Editing an antibody Fv against a Bacillota carrier domain-containing protein

The target is a carrier domain-containing protein from Bacillota, possibly a single domain of it: MTEEQAFKIIEETIYQITGIKTLTYDTNFVADLALNSLDVANLVCAFEERFQTEIPLKDVWQLNQVKDVVEYLTKDGGKKLL

We start from this Fv, with each chain numbered sequentially: VH: EVQLQESGPSLVKPSQTLSLTCSVTGDSVENLAWSWIRKFPGNKLEYMGYIYPDGSTNYHPSLKSRISITRDTSKNQHYLQLSSVTTEDTATYYCANEIRNYWGEGTLVTVSA VL: DIVLTQSPATLSVTPGDSVSLSCRASQSISIAVHWYQQKSHESPRLLIKYVFITLSGIPSRFSGSGSGTDFTLSINSVETEDFGMYFCQQAYEEPRTFGGGTKLEIK

The predicted pose of the binder on its target:
């Protein structure tokens, strides 16, 4: 998966759950998007369904910005999501 | 659609290796993560470990020295091996992808002299 | 390891009662709690992911709440098919662990 493909997946998923359209690689999930607990649950579930796997939530919380998720999906971490 | 079925011996002697097979139908074994979960007498559940789509594994630390989870993509199966068993390993063993609600029927394995 | 303590161990109710099953974690685990049901002679069944998200086909009478260390599974108007074991499971860190279970039984 390319970085552009990963970014588009993240953008689409966040739009589906929150209605937020404007993301950049530097967008911070907590600081910039003001997600509540249900939003987080829905986003994690949507990613797990799309990539047909589960990761520990502790590892998800290390992904503070959109670029962190892009790196995770395109690098060694993505092996566990595929 | 996706179906899982455990197979293997129901009785194993102490110090032997418990070997179980999970047969997968309805999807390819390399497409999902597959877990082994056991239920002890008294209804206690334990994650033993699992194998990821990329073939890497994650094992419960208490079992790490005795457990092996592998797969064979040509047979569409994955396997549990647990060495040096004791009576404390008596349990019902499930193979699963629990987050998608795919579970085998479970197989009771008794470890007895 | 993260320990999950479920209470009560047994809950005896009449069909139609509303009930709450408790799961307490030994440390904060955010929303990383799943709930499973296991009826006699059946395999476990995932009901709820991440506290709030009910899986397809799960009756709407099942709901979850909580965050941090205290979590609740609620069943609004228990039906006869709901009797069995209920387990919480943490998905915060490895090794993933289960609670000891609550048995929901008919009074």
């Amino acid at each position: 998966m390319t970085e552009e493909q990963a970014f588009k997946i993240i953008e689409e998923t966040i739009y589906q759950i929150t209605g937020i359209k404007t993301l950049t690689y530097d967008t911070n999930f907590v600081a910039d998007l003001a997600l509540n607990s249900l939003d987080v649950a829905n986003l994690v579930c949507a990613f797990e369904e799309r990539f047909q796997t589960e990761i520990p939530l502790k590892d998800v919380w290390q992904l503070n910005q959109v670029k962190d998720v892009v790196e995770y999906l395109t690098k060694d971490g993505g092996k566990k999501l595929l | 659609e996706v179906q899982l079925q455990e197979s293997g011996p129901s009785l194993v002697k102490p110090s032997q290796t418990l070997s179980l097979t999970c047969s997968v139908t309805g999807d390819s074994v390399e497409n999902l993560a597959w877990s082994w979960i056991r239920k002890f007498p008294g209804n206690k559940l334990e994650y033993m470990g699992y194998i990821y789509p990329d073939g890497s594994t994650n094992y419960h630390p208490s079992l790490k020295s005795r457990i092996s989870i592998t797969r064979d993509t040509s047979k569409n199966q994955h396997y549990l091996q647990l060495s040096s068993v004791t009576t404390e390993d008596t349990a019902t063993y499930y193979c699963a992808n629990e987050i998608r609600n795919y579970w085998g029927e479970g197989t009771l394995v008794t470890v007895s002299a | 390891d993260i320990v999950l303590t479920q209470s009560p161990a047994t809950l005896s109710v009449t069909p139609g009662d509303s009930v709450s099953l408790s799961c307490r974690a030994s440390q904060s685990i955010s929303i990383a709690v799943h709930w499973y049901q296991q009826k006699s002679h059946e395999s476990p069944r995932l009901l709820i992911k991440y506290v709030f998200i009910t899986l397809s086909g799960i009756p709407s009478r099942f709901s979850g709440s909580g965050s941090g260390t205290d979590f609740t599974l609620s069943i609004n108007s228990v039906e006869t098919e709901d009797f069995g074991m209920y387990f919480c499971q943490q998905a915060y860190e490895e090794p993933r662990t289960f609670g000891g279970g609550t048995k929901l039984e008919i009074k």

Every structure and binding effect here comes from prediction rather than measurement.

1. We change the binder by VH p.Leu32Ile + VL p.Phe52Trp + VL p.Tyr92Asn. The predicted outcome for binding is a steep decline, so the starting Fv remains our working design. There, VL Tyr92 lies against target Leu57 and Lys58 and forms backbone hydrogen bonds with them, VL Phe52 covers target Ser37 and Leu38, and VH Leu32 grazes target Gln52. The mutant cannot be placed reliably, so we cannot say which edit does the damage.

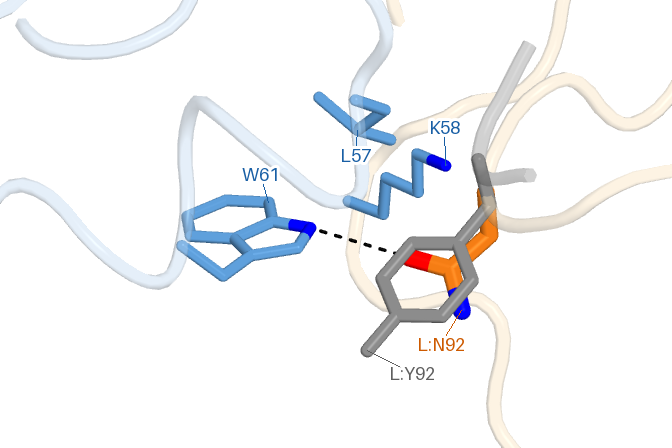
VL p.Tyr92Asn, with the old side chain gray, the new one orange, and target Leu57, Lys58 and Trp61 blue. The close-ups each come from a single predicted structure, whose polar contacts are dashed; some don't hold up in repeat predictions, and the text doesn't count them.

2. VH p.Pro53Phe + VL p.Ser30Tyr + VL p.Tyr50His is predicted to be a wash. VL His50 keeps the tyrosine's hydrogen bond to target Glu48 and its packing against Ala41 and Val44, though not Cys45 or Glu48. VL Tyr30 trades a hydrogen bond to target Trp61 for added contact with Leu57, while VH Phe53 gives up target Leu82. Gains and losses may cancel, and we keep the working design.

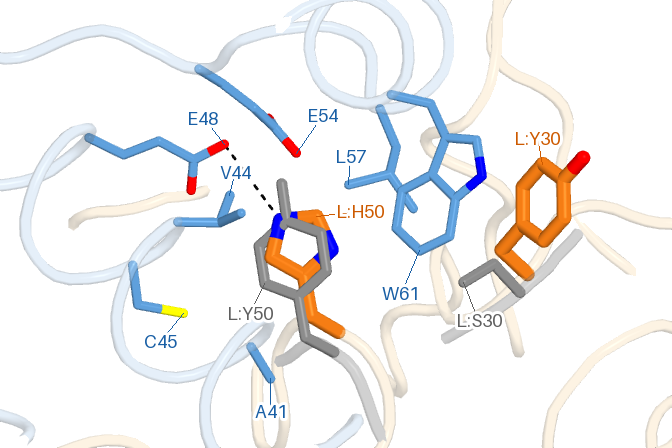
VL p.Tyr50His + VL p.Ser30Tyr, with target Ala41, Val44, Glu48, Leu57 and Trp61.

3. Now consider VH p.Asn31Leu + VH p.Pro53Ile + VL p.Tyr50Arg. Predicted outcome: a large loss of affinity. No dependable complex emerges. Arginine might pair with target Glu48, but it may be a poor substitute for a ring lying over target Ala41, Val44 and Cys45. The VH edits, both beside target Leu82, could also contribute.

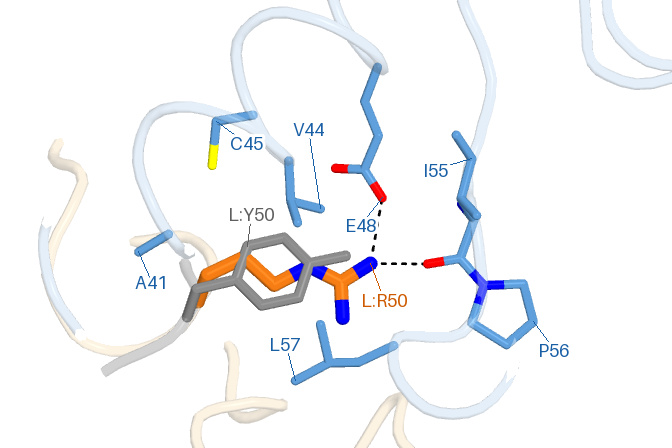
VL p.Tyr50Arg, with target Ala41, Val44, Cys45 and Glu48.

4. We introduce VH p.Ile99Tyr + VL p.Ile53Tyr + VL p.Tyr92Ile, and computed binding falls sharply. In the working design, VH Ile99 rests on target Thr53 and Glu54, and VL Ile53 on target Ala41 and Cys45. Tyrosines may crowd those sites, just as the ring beside target Leu57 and Lys58 is removed. Without a trustworthy structure, that remains a guess.

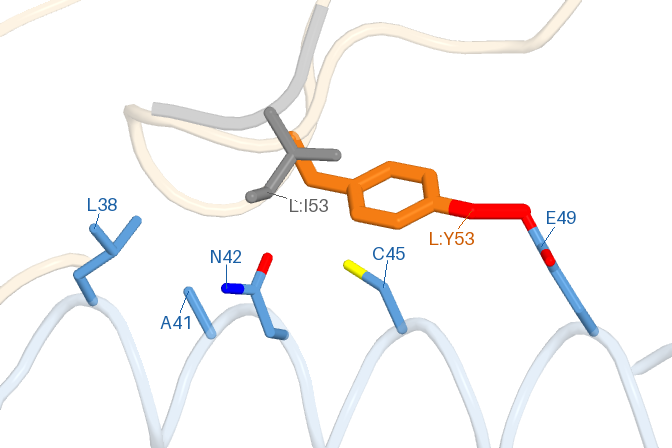
VL p.Ile53Tyr, with target Leu38, Ala41, Asn42 and Cys45.

5. VH p.Ser56Lys + VL p.Tyr50Val + VL p.Arg96Gly is expected to be a major setback. Its placement is uncertain, but glycine cannot replace the salt bridge from VL Arg96 to target Glu54, nor can valine supply the tyrosine's hydrogen bond to target Glu48. The lysine also adds positive charge at a position near target Lys80.

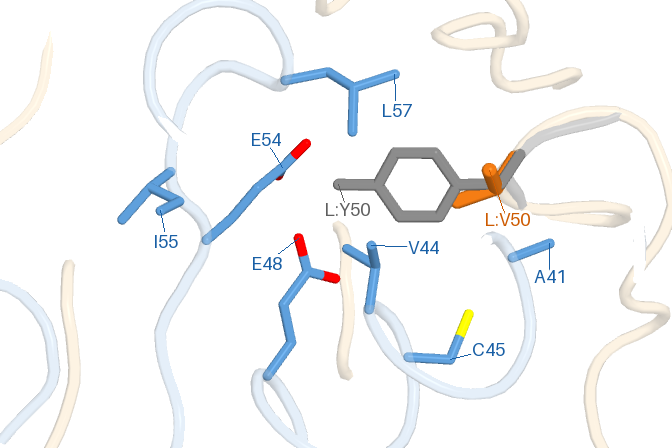
VL p.Tyr50Val laid onto the working design's pose, with target Ala41, Val44, Cys45 and Glu48.

6. Next comes VH p.Asp54Thr + VL p.Tyr92Leu + VL p.Glu93Asn. Predicted outcome: much lower affinity. Target Lys58 normally meets both the ring of VL Tyr92 and the charge of VL Glu93, and this mutant removes both. It also drops an acid near target Lys79 and Lys80. Poorer charge pairing is plausible, though we have no reliable complex to inspect.

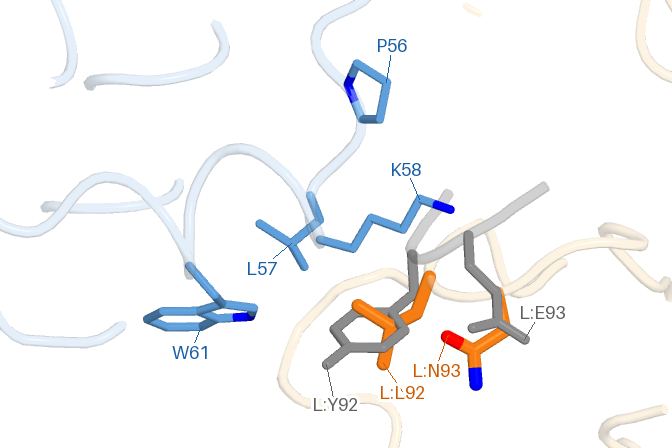
VL p.Tyr92Leu + VL p.Glu93Asn, with target Pro56, Leu57, Lys58 and Trp61.

7. The binder receives VL p.Ser30Asp + VL p.Tyr92Glu + VL p.Arg96Asp. The modelled outcome is a severe decline, with no settled binding geometry. Acids replace a serine hydrogen-bonded to target Trp61, the ring on target Leu57 and Lys58, and the arginine paired with target Glu54. That last edit could turn attraction into repulsion, but its effect is not isolated.

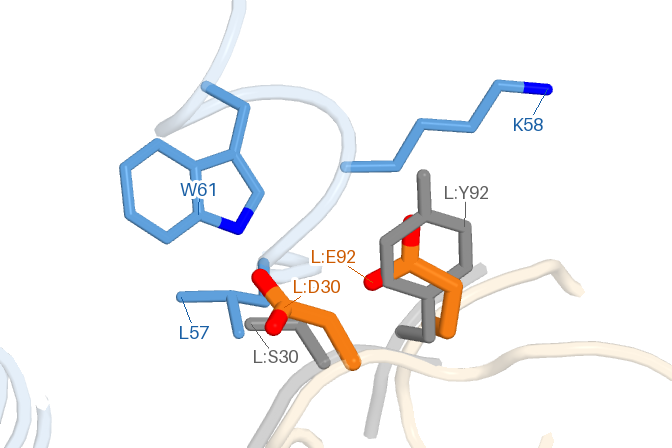
VL p.Tyr92Glu + VL p.Ser30Asp laid onto the working design's pose, with target Leu57, Lys58 and Trp61.

8. VL p.Ile29Leu + VL p.Ile31Lys + VL p.Phe52Leu is predicted to be a large setback. VL Ile31 sits against target Val40 and Ala41, a nonpolar patch that probably suits lysine badly. The mutant also loses the ring over target Ser37 and Leu38 and alters a glancing contact with target Leu57. Its own contacts are too uncertain to read.

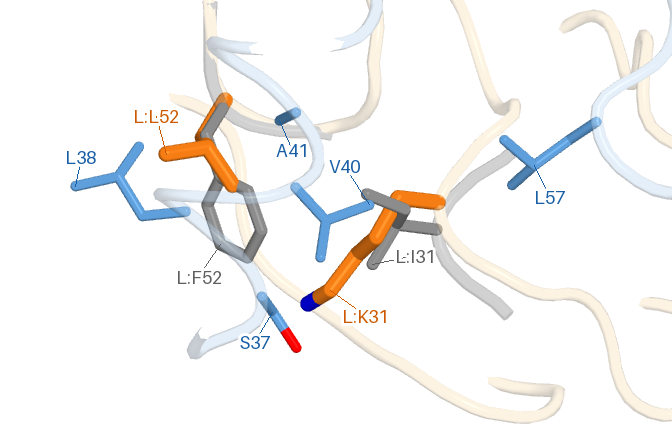
VL p.Ile31Lys + VL p.Phe52Leu laid onto the working design's pose, with target Ser37, Leu38, Val40 and Ala41.

9. Take VL p.Phe52Pro + VL p.Ile53Leu + VL p.Tyr92Asp. Predicted outcome: a heavy loss of affinity. Proline may distort CDR-L2 where it meets the target helix carrying Leu38 and Ala41, and aspartate offers target Leu57 little nonpolar surface. Both are inferences from the old contacts, since the mutant finds no convincing fit.

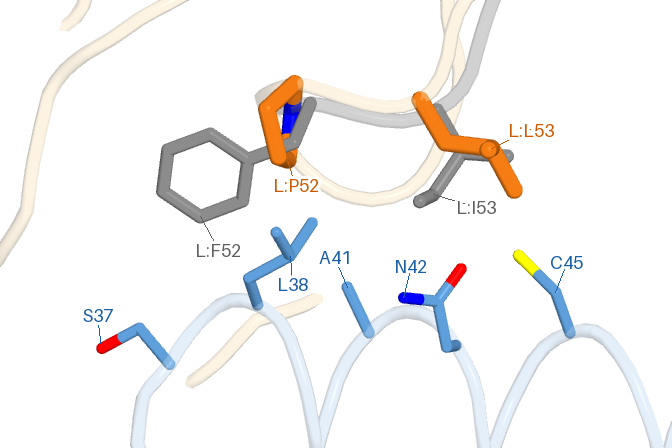
VL p.Ile53Leu + VL p.Phe52Pro laid onto the working design's pose, with target Ser37, Leu38, Ala41 and Cys45.

10. We make VH p.Arg100Thr + VL p.Phe52Gly + VL p.Tyr92Phe, and predicted binding declines. VH Thr100 loses the salt bridge to target Glu49, and VL Gly52 leaves target Ser37 and Leu38. VL Phe92 still lies against target Leu57 and Lys58, suggesting that a ring suffices for that packing, although the backbone hydrogen bond to Leu57 goes. The starting Fv is still our working design.

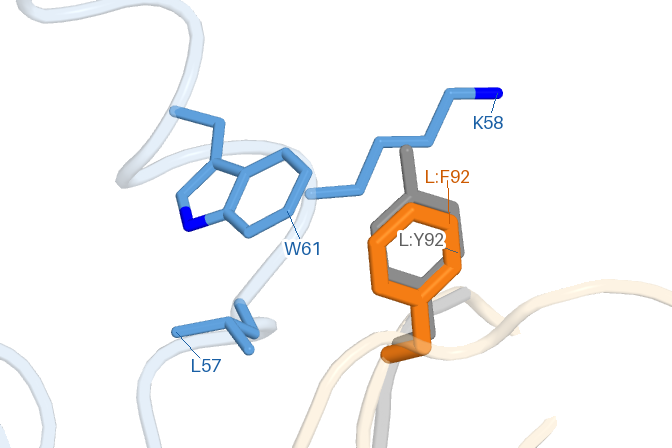
VL p.Tyr92Phe, with target Leu57, Lys58 and Trp61.

11. VH p.Tyr52Asn + VH p.Pro53Ala + VL p.Glu94Arg is predicted to be a large improvement. The old VH residues leaned on target Lys80 and Leu82. Now VH Asn52 hydrogen-bonds to target Thr53, and VH Ala53 brushes target Gln52. VL Arg94 forms a salt bridge with target Glu54 and settles against Pro56, which the glutamate only grazed. Elsewhere, VH Ala33 and VH Tyr50 gain hydrogen bonds to target Gln52 and Glu54 respectively, though VH Ile99 and VL Ile31 lose some packing. Smaller CDR-H2 residues and a better charge match may together seat this target loop. We carry all three edits into the working design.

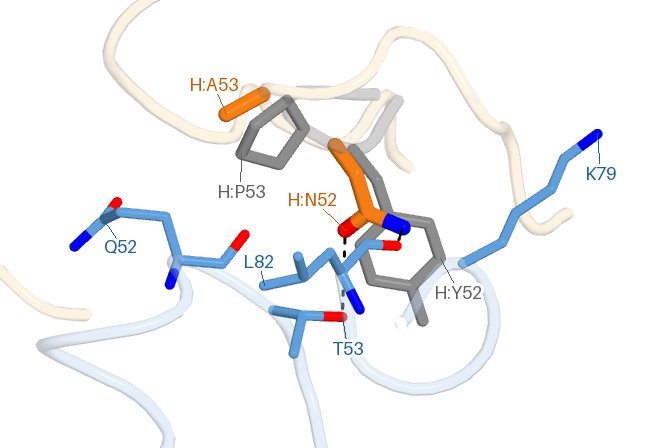
VH p.Tyr52Asn + VH p.Pro53Ala, with the old binder laid onto the new pose beside target Gln52, Thr53, Lys79 and Leu82.

12. We turn to VH p.Asp54Ala + VH p.Thr57Ile + VL p.Ser30Asp. Predicted outcome: a gain of affinity. VL Ser30 by now only rests against target Trp61; aspartate adds a hydrogen bond to it and contact with Leu57. VH Ala54 stays on target Leu82, which VH Ile57 now just reaches, and nonpolar neighbours may suit that leucine. Hydrogen bonds rearrange, linking VH Tyr47 to target Glu54 and VH Tyr50 to target Thr53 and the Glu54 backbone, while VL Tyr50 loses its bond to target Glu48. VL Asp30 was also in mutant 7, so its companions appear to matter. This mutant becomes the working design.

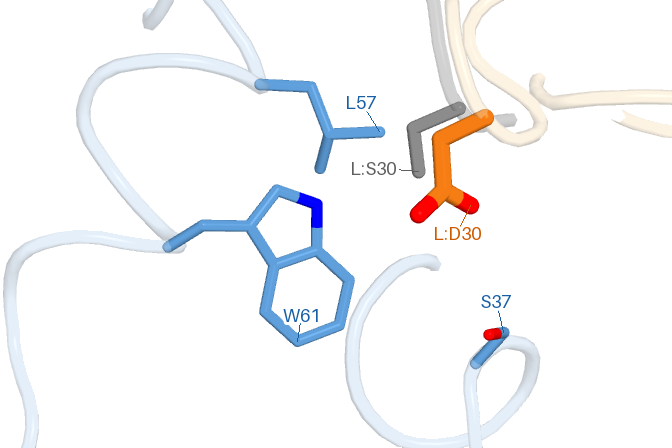
VL p.Ser30Asp, with target Ser37, Leu57 and Trp61.

13. We apply VH p.Ser56Gly + VH p.Glu98Leu + VL p.Ile53Leu. The computed outcome for binding is essentially no change. In the working design, VH Glu98 sits close to the like charge of target Glu54. With leucine there, Glu54 gains a hydrogen bond from VH Ser35 and packing from VH Ile99. Perhaps offsetting this, VH Gly56 loses a hydrogen bond to the target Leu82 backbone, and VL Phe52 slips off target Leu38.

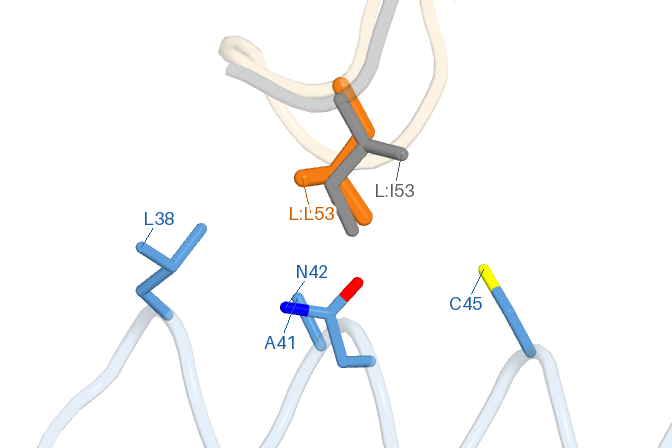
VL p.Ile53Leu, with target Leu38, Ala41, Asn42 and Cys45.

14. VH p.Asn58Tyr + VH p.Glu98Leu + VL p.Ile53Leu is expected to be a wash. Neither residue at VH position 58 holds a lasting contact, and VL Leu53 covers target Leu38, Ala41 and Asn42 just as isoleucine does. The gains at target Glu54 recur, as does the loss by VL Phe52. VH Ser56 is retained, so its removal alone is unlikely to explain the previous result.

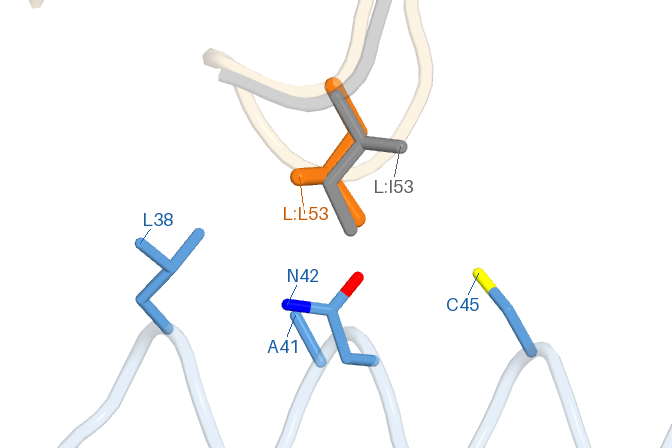
VL p.Ile53Leu beside target Leu38, Ala41, Asn42 and Cys45.

15. Consider VL p.Tyr50Leu + VL p.Arg94His + VL p.Arg96Gln. Predicted outcome: a large loss of affinity. In the working design, VL Arg96 forms salt bridges with target Glu48 and Glu54, VL Arg94 hydrogen-bonds to the target Glu54 backbone, and VL Tyr50 spans target Ala41, Val44, Cys45 and Leu57. Removing both arginines and that ring probably undermines the centre of the interface, though no credible complex is available to confirm it.

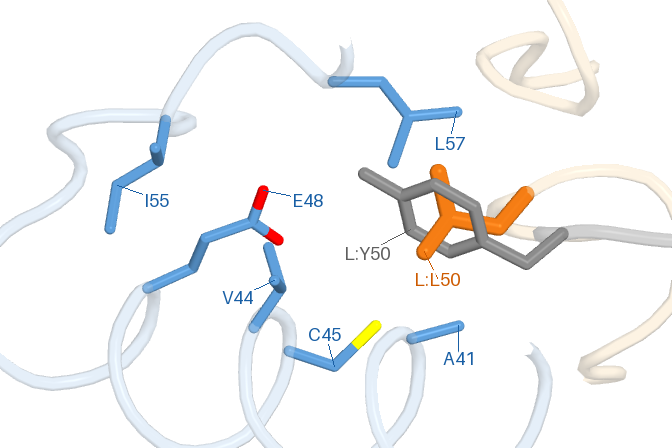
VL p.Tyr50Leu, with target Ala41, Val44, Cys45 and Leu57.

16. We change the binder by VH p.Asn52Asp + VL p.Lys49Thr + VL p.Ile53Gly, and modelled binding declines. VH Asp52 keeps the hydrogen bond to target Thr53 but loses Leu82. In the framework, VL Thr49 gives up the salt bridge to target Glu48 and scarcely reaches Cys45. VL Gly53 has no side chain to offer target Leu38, Ala41 and Asn42. Any of these losses could contribute.

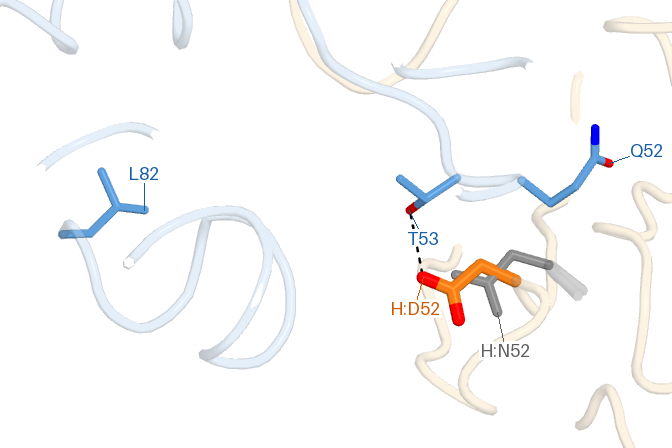
VH p.Asn52Asp, with target Gln52, Thr53 and Leu82.

17. VH p.Asn58Tyr + VH p.Glu98Met + VL p.Ile53Leu is predicted to make little difference. Methionine, like leucine, removes the acid beside target Glu54, and the same neighbouring contacts appear. VH Tyr58 skims target Leu82, and VL Arg94 hydrogen-bonds to that residue's backbone, while VL Phe52 again leaves target Leu38. The contacts do not explain why these gains bring no benefit. We keep the working design.

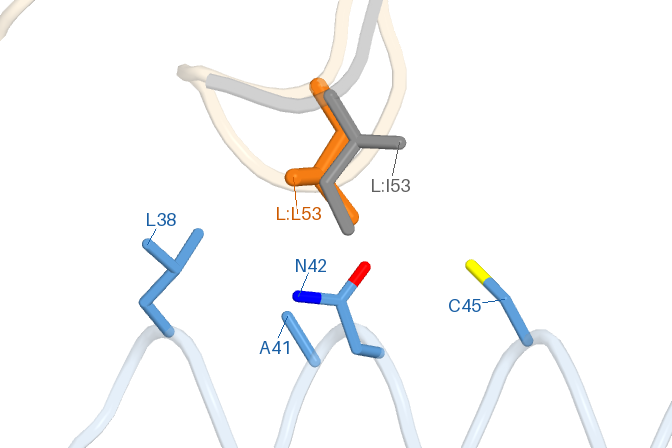
VL p.Ile53Leu, shown with target Leu38, Ala41, Asn42 and Cys45.

Our best design is mutant 12, predicted to bind far better than the start, with a confidently modelled interface. It carries VH p.Tyr52Asn + VH p.Pro53Ala + VH p.Asp54Ala + VH p.Thr57Ile + VL p.Ser30Asp + VL p.Glu94Arg.

Its sequence is: VH: EVQLQESGPSLVKPSQTLSLTCSVTGDSVENLAWSWIRKFPGNKLEYMGYINAAGSINYHPSLKSRISITRDTSKNQHYLQLSSVTTEDTATYYCANEIRNYWGEGTLVTVSA VL: DIVLTQSPATLSVTPGDSVSLSCRASQSIDIAVHWYQQKSHESPRLLIKYVFITLSGIPSRFSGSGSGTDFTLSINSVETEDFGMYFCQQAYERPRTFGGGTKLEIK

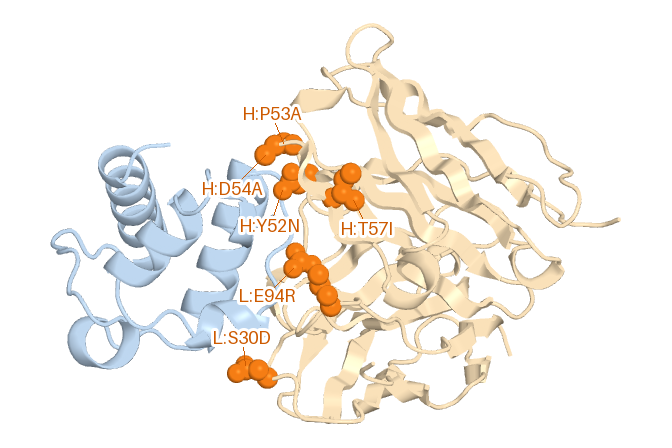
The whole final complex, with the target pale blue, the binder pale orange, and side chains that differ from the start as orange spheres.

So what does this target want? The predictions favor positive charge facing its acids: VL Lys49 at target Glu48, VL Arg96 at target Glu48 and Glu54, VL Arg94 near target Glu54, and VH Arg100 at target Glu49. Along the target loop from Gln52 to Glu54, they favor compact residues, VH Asn52 and VH Ala53, with hydrogen bonds from VH Tyr47 and VH Tyr50.

On the target's helices, they favor rings at VL positions 50, 52 and 92, and isoleucine or leucine at VL position 53. VL Asp30 offers target Trp61 a hydrogen bond, and VL Glu93 pairs with target Lys58.

They argue against stripping those salt bridges, replacing those rings with nonaromatic residues, or cutting CDR-L2 side chains back to glycine, and they show no clear reward for neutralizing VH Glu98. Because every mutant combines edits, each of these preferences is an inference from groups of changes.